Editing a minibinder against an enoyl-CoA hydratase

The target, an enoyl-CoA hydratase from Erythrobacteraceae: MITHSTLDGAHVLTMDDGKVNALNKEKLDALVDALAECAQDQAPVAIRGRKGIFSAGFDLKGFAAGPETATAQLQAGKDAILAILRHPAPVITLCEGHAYPMGAFLMLAADKAIGTEGEFVCGMNESAIGMALPIYPMILGAARLSPHGRKAVATSEMFAPHAAREVGYFDKVVAPEAVEATLSVELAHMKGLNPGAFNANKVAMNRTLIDQIEASPLPDFG

The starting binder, an 88-residue helical protein: SDEEEEEQEKINIPLQIQVPILLFMLQQAFKRFKRSGGTDSKAFRDFQRKLEDLDIALDNAKPEEYAGLMKRIRRLEAEFEELKRAHQ

Structure prediction before any mutation:
Amino acid sequence: MITHSTLDGAHVLTMDDGKVNALNKEKLDALVDALAECAQDQAPVAIRGRKGIFSAGFDLKGFAAGPETATAQLQAGKDAILAILRHPAPVITLCEGHAYPMGAFLMLAADKAIGTEGEFVCGMNESAIGMALPIYPMILGAARLSPHGRKAVATSEMFAPHAAREVGYFDKVVAPEAVEATLSVELAHMKGLNPGAFNANKVAMNRTLIDQIEASPLPDFG
Amino acid sequence: SDEEEEEQEKINIPLQIQVPILLFMLQQAFKRFKRSGGTDSKAFRDFQRKLEDLDIALDNAKPEEYAGLMKRIRRLEAEFEELKRAHQ
Repeated sequence: MITHSTLDGAHVLTMDDGKVNALNKEKLDALVDALAECAQDQAPVAIRGRKGIFSAGFDLKGFAAGPETATAQLQAGKDAILAILRHPAPVITLCEGHAYPMGAFLMLAADKAIGTEGEFVCGMNESAIGMALPIYPMILGAARLSPHGRKAVATSEMFAPHAAREVGYFDKVVAPEAVEATLSVELAHMKGLNPGAFNANKVAMNRTLIDQIEASPLPDFG
Repeated sequence: SDEEEEEQEKINIPLQIQVPILLFMLQQAFKRFKRSGGTDSKAFRDFQRKLEDLDIALDNAKPEEYAGLMKRIRRLEAEFEELKRAHQ
């Protein structure tokens, strides 16, 4: 479930399904639709989960359900990443808990990724669970992660918050009690940017990344 | 640093994340084993049914039920190892 609220004229999209925010096609499409609604104005957007969990990643039942469902789920993930990279206003992710691969991809796509201190991990664990990554998160990781973070993709190394910042999953890590104040300050900063200049510069900086992700194939499950 | 490594080593992953991962891994391992030379015997069909039952239970699980689901998964993992030994 994705709920939309406002904070001082900025959009806040909260992912909370009452469980672990496992992302299937329906939920990823809802995120894309919510971003499109936010694009009606030029206000920044924050995407957050709940305390303890940002997202457990793709819904693994979608990958067990057969090749058509698996392909549709991967395409929805790609569409969500592209929607964030193309979004005409600033997009911030706020992570207060575990962030497994699809959740990690959302953070890597954002214009700024904020994490909290806490007893959680984020990263890409596909090798450990016997899955090959699709190409698009590899492209995203190659663009946004440090050398250590990129090597960790193949070895399924997961990162606690401060290490996650060092390797590029977060741009900033704050104490849990500072989360709301940090979110407010960051959104106010983003709201103060010239909207046309921000959009033009974001698109220019993301052009190659977007083109590579768009052109990347999905795996053939059949 | 040692503090960062120590922090990571102490992090407890919620059962609500662990259980779906373990079930998925077991489902995939069973599929690979069947494809590589398993048979459609009663033992294989019974194991398949137990995996399906667990998958349904997971769909309906409340947070307090996850410890029981973890025990069921660990039991099925042991049964799968026995199944593999019996069909080597």

The site spans loops and helices. The binder's first helix lies across the target's Val20, Ile53, His98 and Tyr100 and continues over Leu60, Phe63, Ile129 and Met131, a mostly nonpolar surface. Its second helix meets the target's Lys19 and Lys61. All structures and outcomes here are computed, not measured.

Each round edits the reference, meaning the best design so far, and is compared with it. Edited residues always belong to the binder, and the partners they touch belong to the target.

Round 1 combines p.Gln8Tyr, p.Met25Leu and p.Asp55Gln. Gln8 rests on the target's Ala160, Met25 lies against Ile129, and Asp55 forms a salt bridge with Lys61. Computed binding goes down. Leu25 still meets Ile129, but Tyr8 has no stable partner and Gln55 touches Lys61 without pairing charges. Any of the three could be responsible.

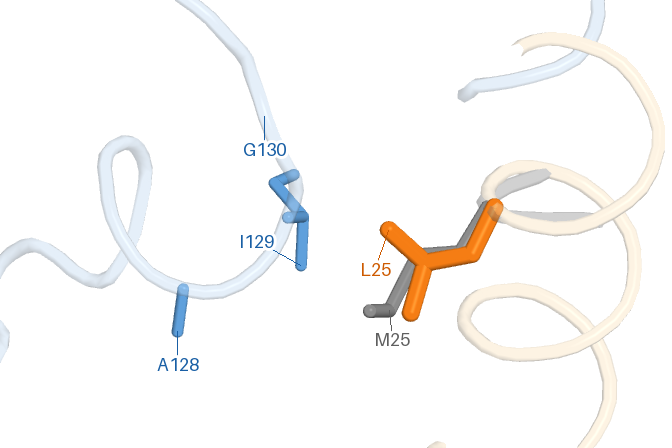
The p.Met25Leu edit near the target's Ala128, Ile129 and Gly130, with the old side chain gray, the new one orange and target residues blue. In every panel, a dashed line is a polar contact in that particular model; a bond that most other predictions lack is treated as absent in the text.

Round 2 tries p.Glu4Leu, p.Ile11Leu and p.Gln28Asn. Glu4 has no lasting contact, Ile11 sits against the target's Glu119, Phe120, Val121 and Ala160, and Gln28 grazes Ala64. The set is predicted to be neutral, so the reference stays. None of the new residues holds the target, but the binder's Glu9 pairs with Arg50 and its Ile13 reaches Gly52, perhaps offsetting the losses.

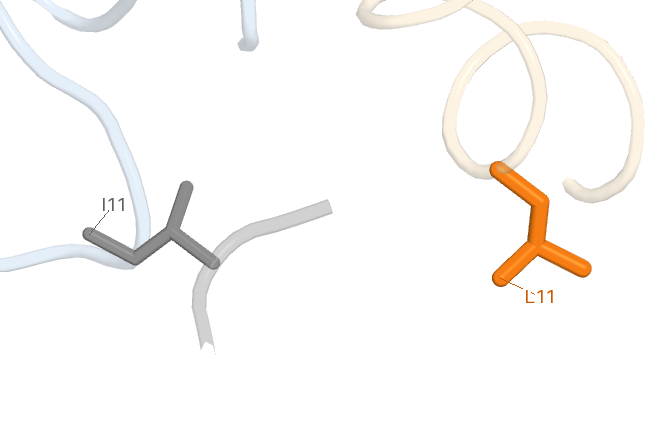
The p.Ile11Leu edit, with the old binder overlaid on the new pose and no target residue near enough to draw.

Round 3 brings p.Ile21Gln, p.Gln28Met and p.Asp55Glu. Ile21 contacts the target's Leu60 and Ile129, Gln28 skims Ala64, and Asp55 pairs with Lys61. The calculation favors the trio, which becomes the reference. Gln21 keeps the same neighbors, Glu55 leans on Lys61 without a salt bridge, and Met28 settles onto Ala64. Flexible, nonpolar methionine plausibly suits alanine's methyl group, though the edits share the credit.

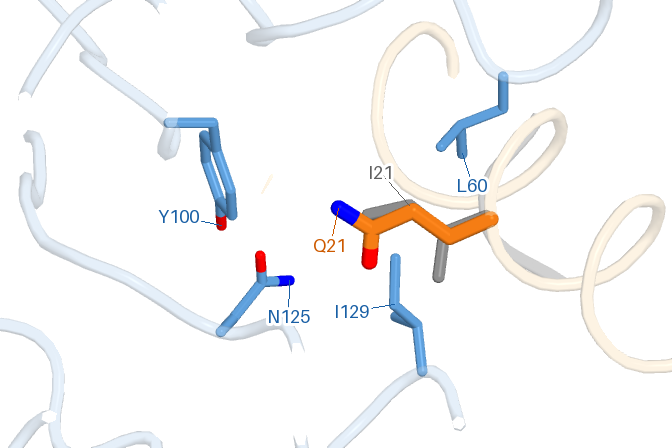
The p.Ile21Gln edit among the target's Leu60, Tyr100, Asn125 and Ile129.

Round 4 makes p.Gln16Met, p.Lys31Arg and p.Ile73Leu. Gln16 only brushes the target's Val20, Lys31 hydrogen-bonds to the Ala64 backbone, and Ile73 has no steady partner. These edits are expected to help, and all are carried forward. Met16 covers Lys19 and Val20, while Arg31 keeps the hydrogen bond and also rests on Ala64. The pose shifts: the binder's Ile13 meets Gly52 and Ile53, its Leu58 makes a backbone hydrogen bond with Lys19, and its Ile11 leaves Glu119 through Val121. Fuller coverage around the target's Val20 may explain the gain.

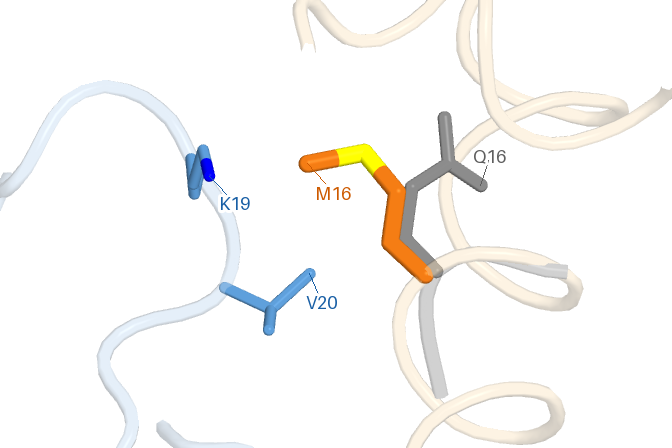
The p.Gln16Met edit beside the target's Lys19 and Val20.

Round 5 introduces p.Ile17Asp, p.Arg31Met and p.Asp59Trp. Ile17 nestles against the target's Val20, His98 and Tyr100, Arg31 holds Ala64, and Asp59 has a backbone hydrogen bond with Lys19 and a salt bridge with Lys61. Computed binding falls sharply, and no reliable pose emerges. Burying a charge at position 17 is probably costly, but the other edits also remove polar partnerships.

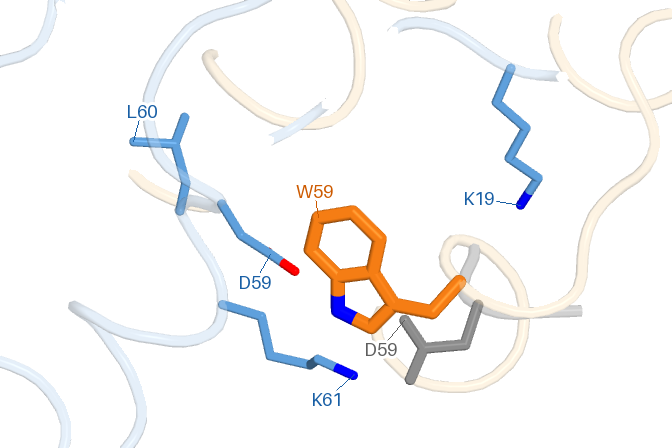
The p.Asp59Trp edit, overlaid on the earlier pose, near the target's Lys19, Asp59, Leu60 and Lys61.

Round 6 tests p.Asp59Gln alone, changing the residue that links to the target's Lys19 and Lys61. The edit is predicted to be neutral and is not kept. Gln59 still lies against Lys61 but loses both polar links, which suggests that neither is essential.

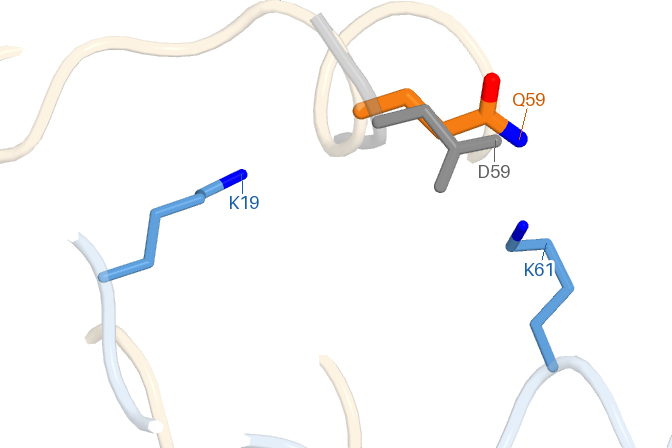
The p.Asp59Gln edit with the target's Lys19 and Lys61.

Round 7 groups p.Ile13Leu, p.Phe24Ile and p.Leu58Glu. Ile13 touches the target's Gly52 and Ile53, Phe24 spans Leu60, Phe63, Ala64 and Met131, and Leu58 bonds to Lys19 through the backbone. The combination is disfavored by the calculation. Leu13 keeps its partners and Glu58 adds salt bridges to Lys19 and Lys61, yet Ile24 reaches only Leu60, and the binder's Met28 and Glu55 lose contact. The new charge pairs apparently cannot make up for the lost packing.

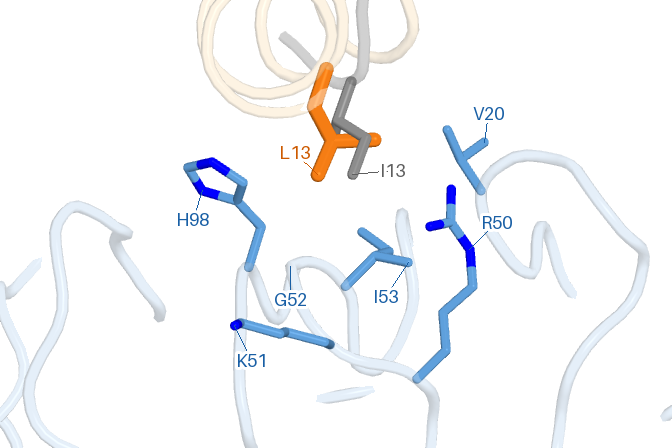
The p.Ile13Leu edit near the target's Val20, Gly52, Ile53 and His98.

Round 8 applies p.Ile13Lys, p.Phe24His and p.Asp59Thr, at residues facing the target's Gly52 and Ile53, the patch around Phe63, and the two lysines, respectively. The result is predicted to be strongly deleterious. The binder has no dependable placement, possibly because polar side chains now face two nonpolar patches.

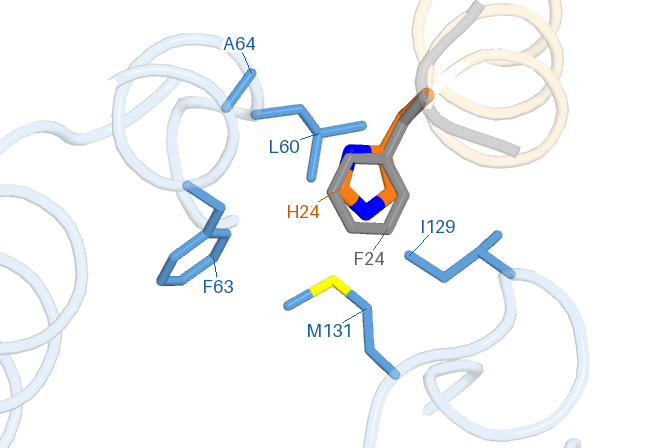
The p.Phe24His edit by the target's Leu60, Phe63, Ala64, Ile129 and Met131.

Round 9 is the single edit p.Gln27Asn, at a residue that just reaches the target's Ala64. It is expected to hurt. The shorter Asn27 has no stable contact, but so small a loss explains little. Asparagine's poorer fit in helices may contribute.

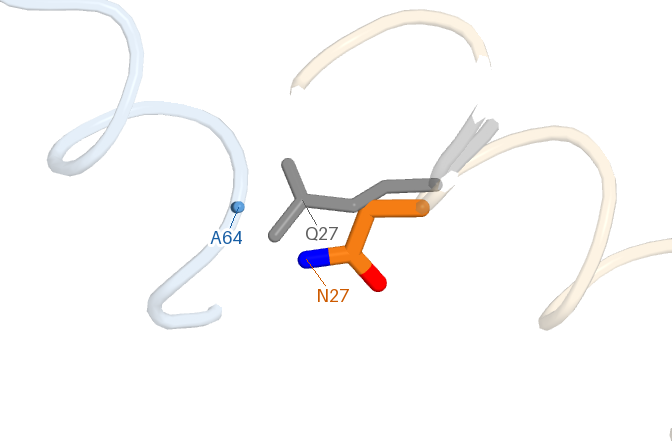
The p.Gln27Asn edit near the target's Ala64.

Round 10 joins p.Phe24Thr, p.Asp59Pro and p.Tyr66Lys. Phe24 covers the target's patch around Phe63, Asp59 engages Lys19 and Lys61, and Tyr66 grazes Lys19. The calculation heavily disfavors this variant and cannot place it with confidence. Threonine is probably too small for the patch, proline may disrupt the second helix, and lysine brings like charges together.

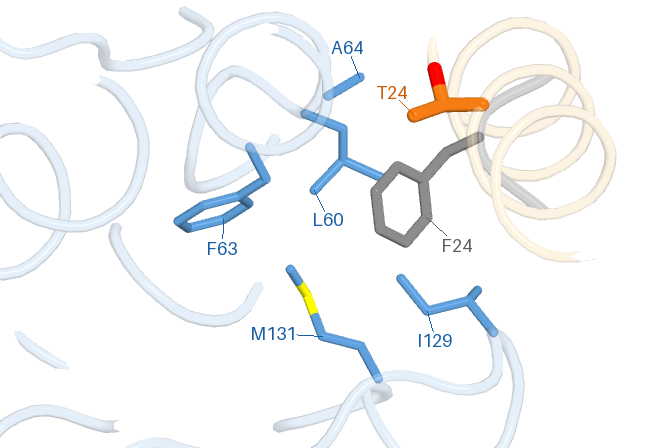
The p.Phe24Thr edit facing the target's Leu60, Phe63, Ala64, Ile129 and Met131.

Round 11 makes p.Phe24Asn, p.Met25Phe and p.Gln27Lys. The old residues contact the target's Phe63 patch, Ile129 and, faintly, Ala64. Computed binding drops steeply. Phe25 touches Ile129 and Gly130, but Asn24 hardly reaches Leu60 and Lys27 finds no partner. The binder's Met28, Arg31 and Glu55 also lose interactions, so the ring at 24 may support the surrounding interface.

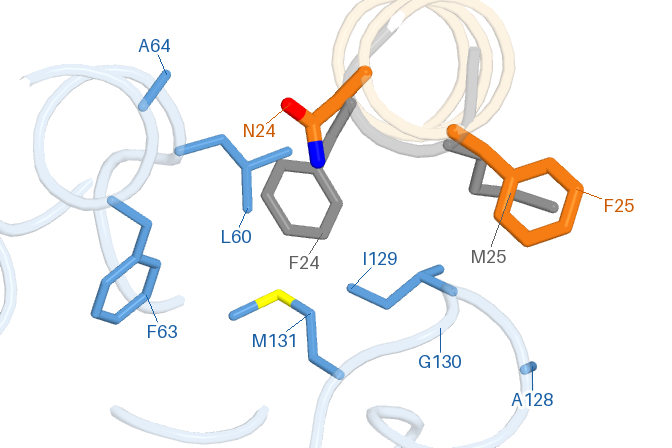
The p.Phe24Asn and p.Met25Phe edits near the target's Leu60, Phe63, Ile129, Gly130 and Met131.

Round 12 tries p.Met16Leu, p.Ile17Leu and p.Glu55Gly. Met16 lies on the target's Lys19 and Val20, Ile17 on Val20, His98 and Tyr100, and Glu55 on Lys61. Together the edits are expected to hurt badly. Both leucines keep the old partners and Leu17 adds Ala56, while Gly55 touches nothing steadily. The contacts hardly explain so large a drop. Glycine may loosen the helix, or the leucines may fit less well.

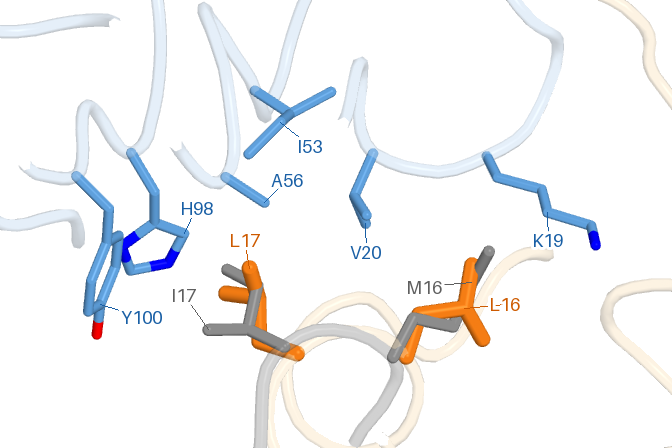
The p.Ile17Leu and p.Met16Leu edits near the target's Lys19, Val20, Ala56, His98 and Tyr100.

Round 13 restores a starting residue with p.Gln21Ile, where glutamine contacts the target's Leu60 and Ile129. Computed binding is about unchanged, and Gln21 stays. Isoleucine meets the same partners, so this position seems to accept either, and round 3's gain probably came from its other edits.

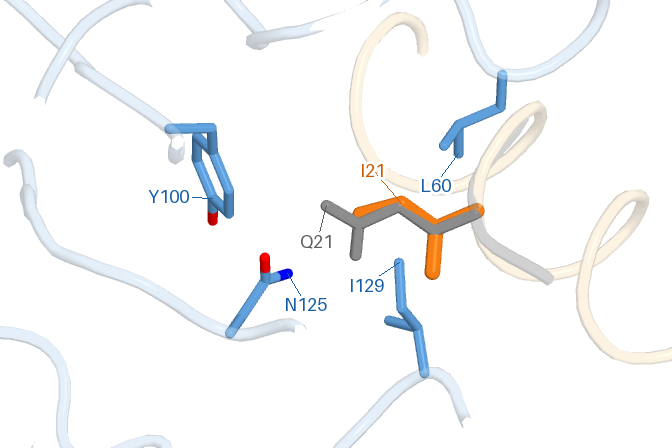
The p.Gln21Ile edit among the target's Leu60, Tyr100, Asn125 and Ile129.

Round 14 tests p.Met28Phe, where methionine rests on the target's Ala64. The swap is predicted to be deleterious. Phe28 makes no lasting contact, and the binder's Arg31 loses its hydrogen bond to Ala64. A rigid ring may be unable to settle where a flexible chain can.

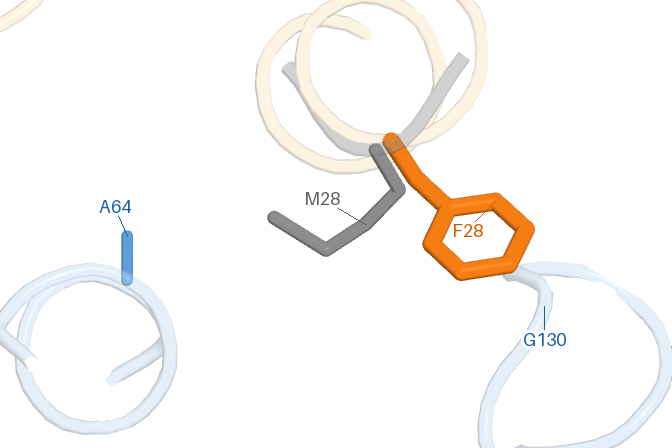
The p.Met28Phe edit near the target's Ala64 and Gly130.

Round 15 makes p.Pro20Thr, at a first-helix proline that lightly touches the target's Leu60. The calculation disfavors it. Thr20 sits more fully on Leu60 and the binder's Ile17 gains Ala56, so the contacts do not account for the result. The proline may give the helix a useful shape.

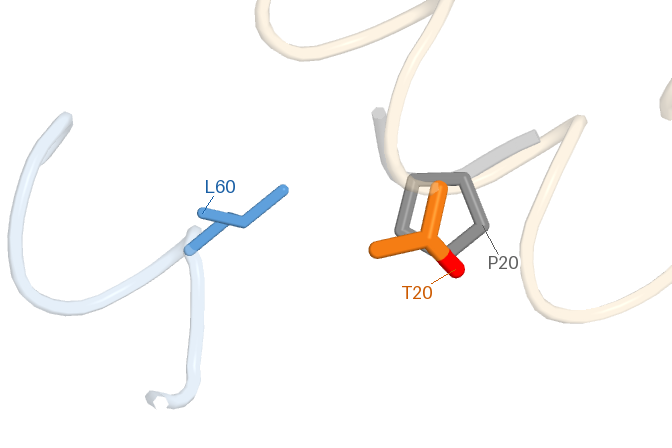
The p.Pro20Thr edit beside the target's Leu60.

Round 16 applies p.Glu55Ala to the residue leaning on the target's Lys61. It is predicted to be neutral, and the reference stands. Ala55 has no steady partner, so this contact looks dispensable, and its loss alone is unlikely to explain round 12.

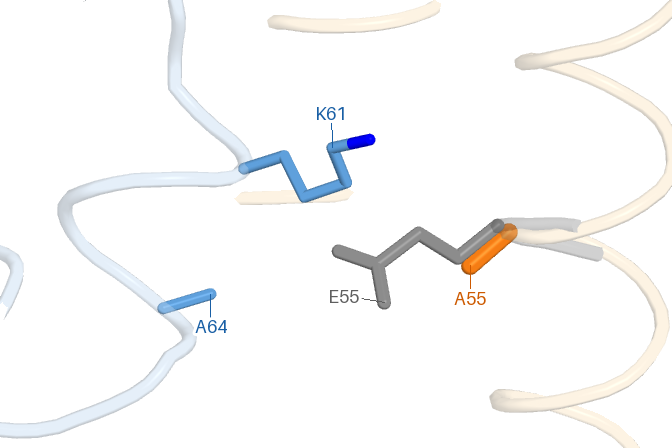
The p.Glu55Ala edit near the target's Lys61 and Ala64.

Round 17 combines p.Glu9Trp, p.Arg31Ile and p.Ala61Tyr. Glu9 pairs with the target's Arg50, Arg31 bonds to the Ala64 backbone, and Ala61 makes a backbone hydrogen bond with Lys19. Computed binding goes down a long way. Trp9 lies against Lys19 and Arg50 and bonds to the Lys51 backbone, but Ile31 and Tyr61 lose hold, and the binder's second helix sheds contacts with Lys19 and Lys61. Those scattered losses likely outweigh the new packing.

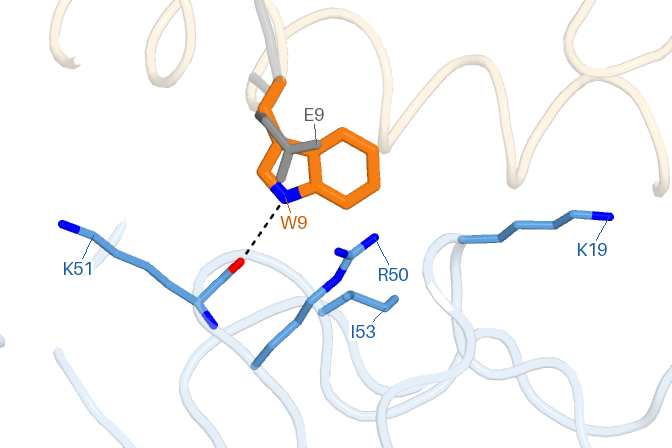
The p.Glu9Trp edit among the target's Lys19, Arg50, Lys51 and Ile53.

Round 18 tests p.Pro14Glu, at a proline that grazes the target's His98. The edit is predicted to be beneficial and is kept. Glu14 touches His98 just as lightly, but the binder's Lys10 gains a salt bridge with Glu119. The effect may be indirect, with the helix relaxing once the proline is gone.

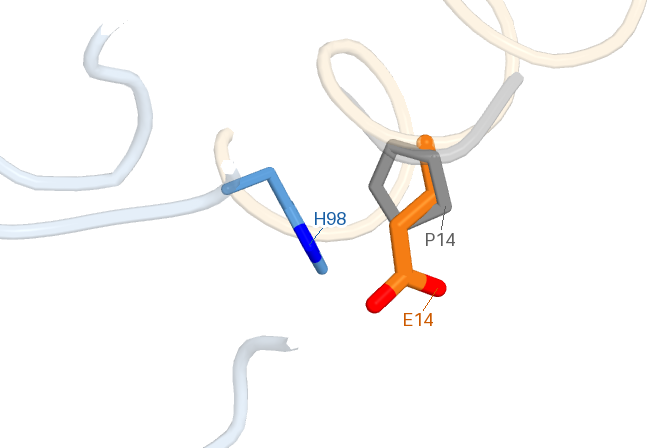
The p.Pro14Glu edit beside the target's His98.

That variant is the best overall, with a confidently modelled interface and much better predicted binding than the start. It carries p.Pro14Glu, p.Gln16Met, p.Ile21Gln, p.Gln28Met, p.Lys31Arg, p.Asp55Glu and p.Ile73Leu.

Its sequence: SDEEEEEQEKINIELMIQVPQLLFMLQMAFRRFKRSGGTDSKAFRDFQRKLEDLEIALDNAKPEEYAGLMKRLRRLEAEFEELKRAHQ

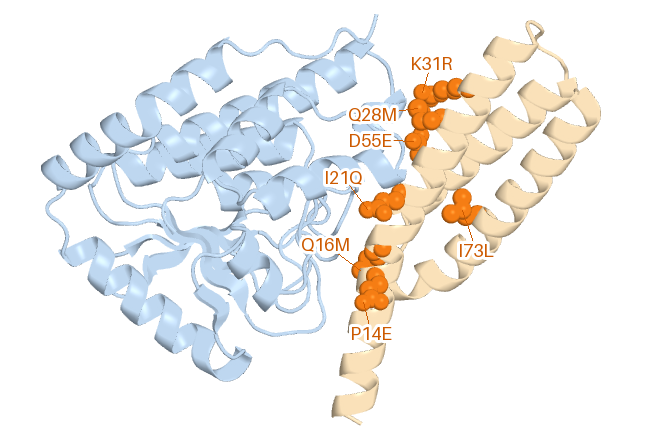
The whole final complex, with the target pale blue, the binder pale orange and side chains that differ from the start as orange spheres.

For this target, the predictions favor a helix that covers two largely nonpolar patches. The binder's Ile13, Met16 and Ile17 cover the one around the target's Val20, Ile53 and Tyr100. Its aromatic Phe24 covers Leu60, Phe63 and Met131, flanked by flexible Met25 on Ile129 and Met28 on Ala64. Every variant replacing Phe24 or Ile17 fares worse in the calculation, although each carries other edits too.

Around those patches, the favored design pairs binder Glu9 with target Arg50 and binder Lys10 with target Glu119, while binder Arg31 hydrogen-bonds to the Ala64 backbone. The binder's Leu58, Ala61 and Tyr66 hydrogen-bond with the target's Lys19. Binder positions 21, 55 and 59 tolerate some change, and salt bridges to the target's Lys61 seem optional. The predictions favor glutamate over proline at binder position 14, but proline over threonine at 20. They argue against charges at 13 or 17, smaller or polar residues at 24, asparagine at 27 and phenylalanine at 28.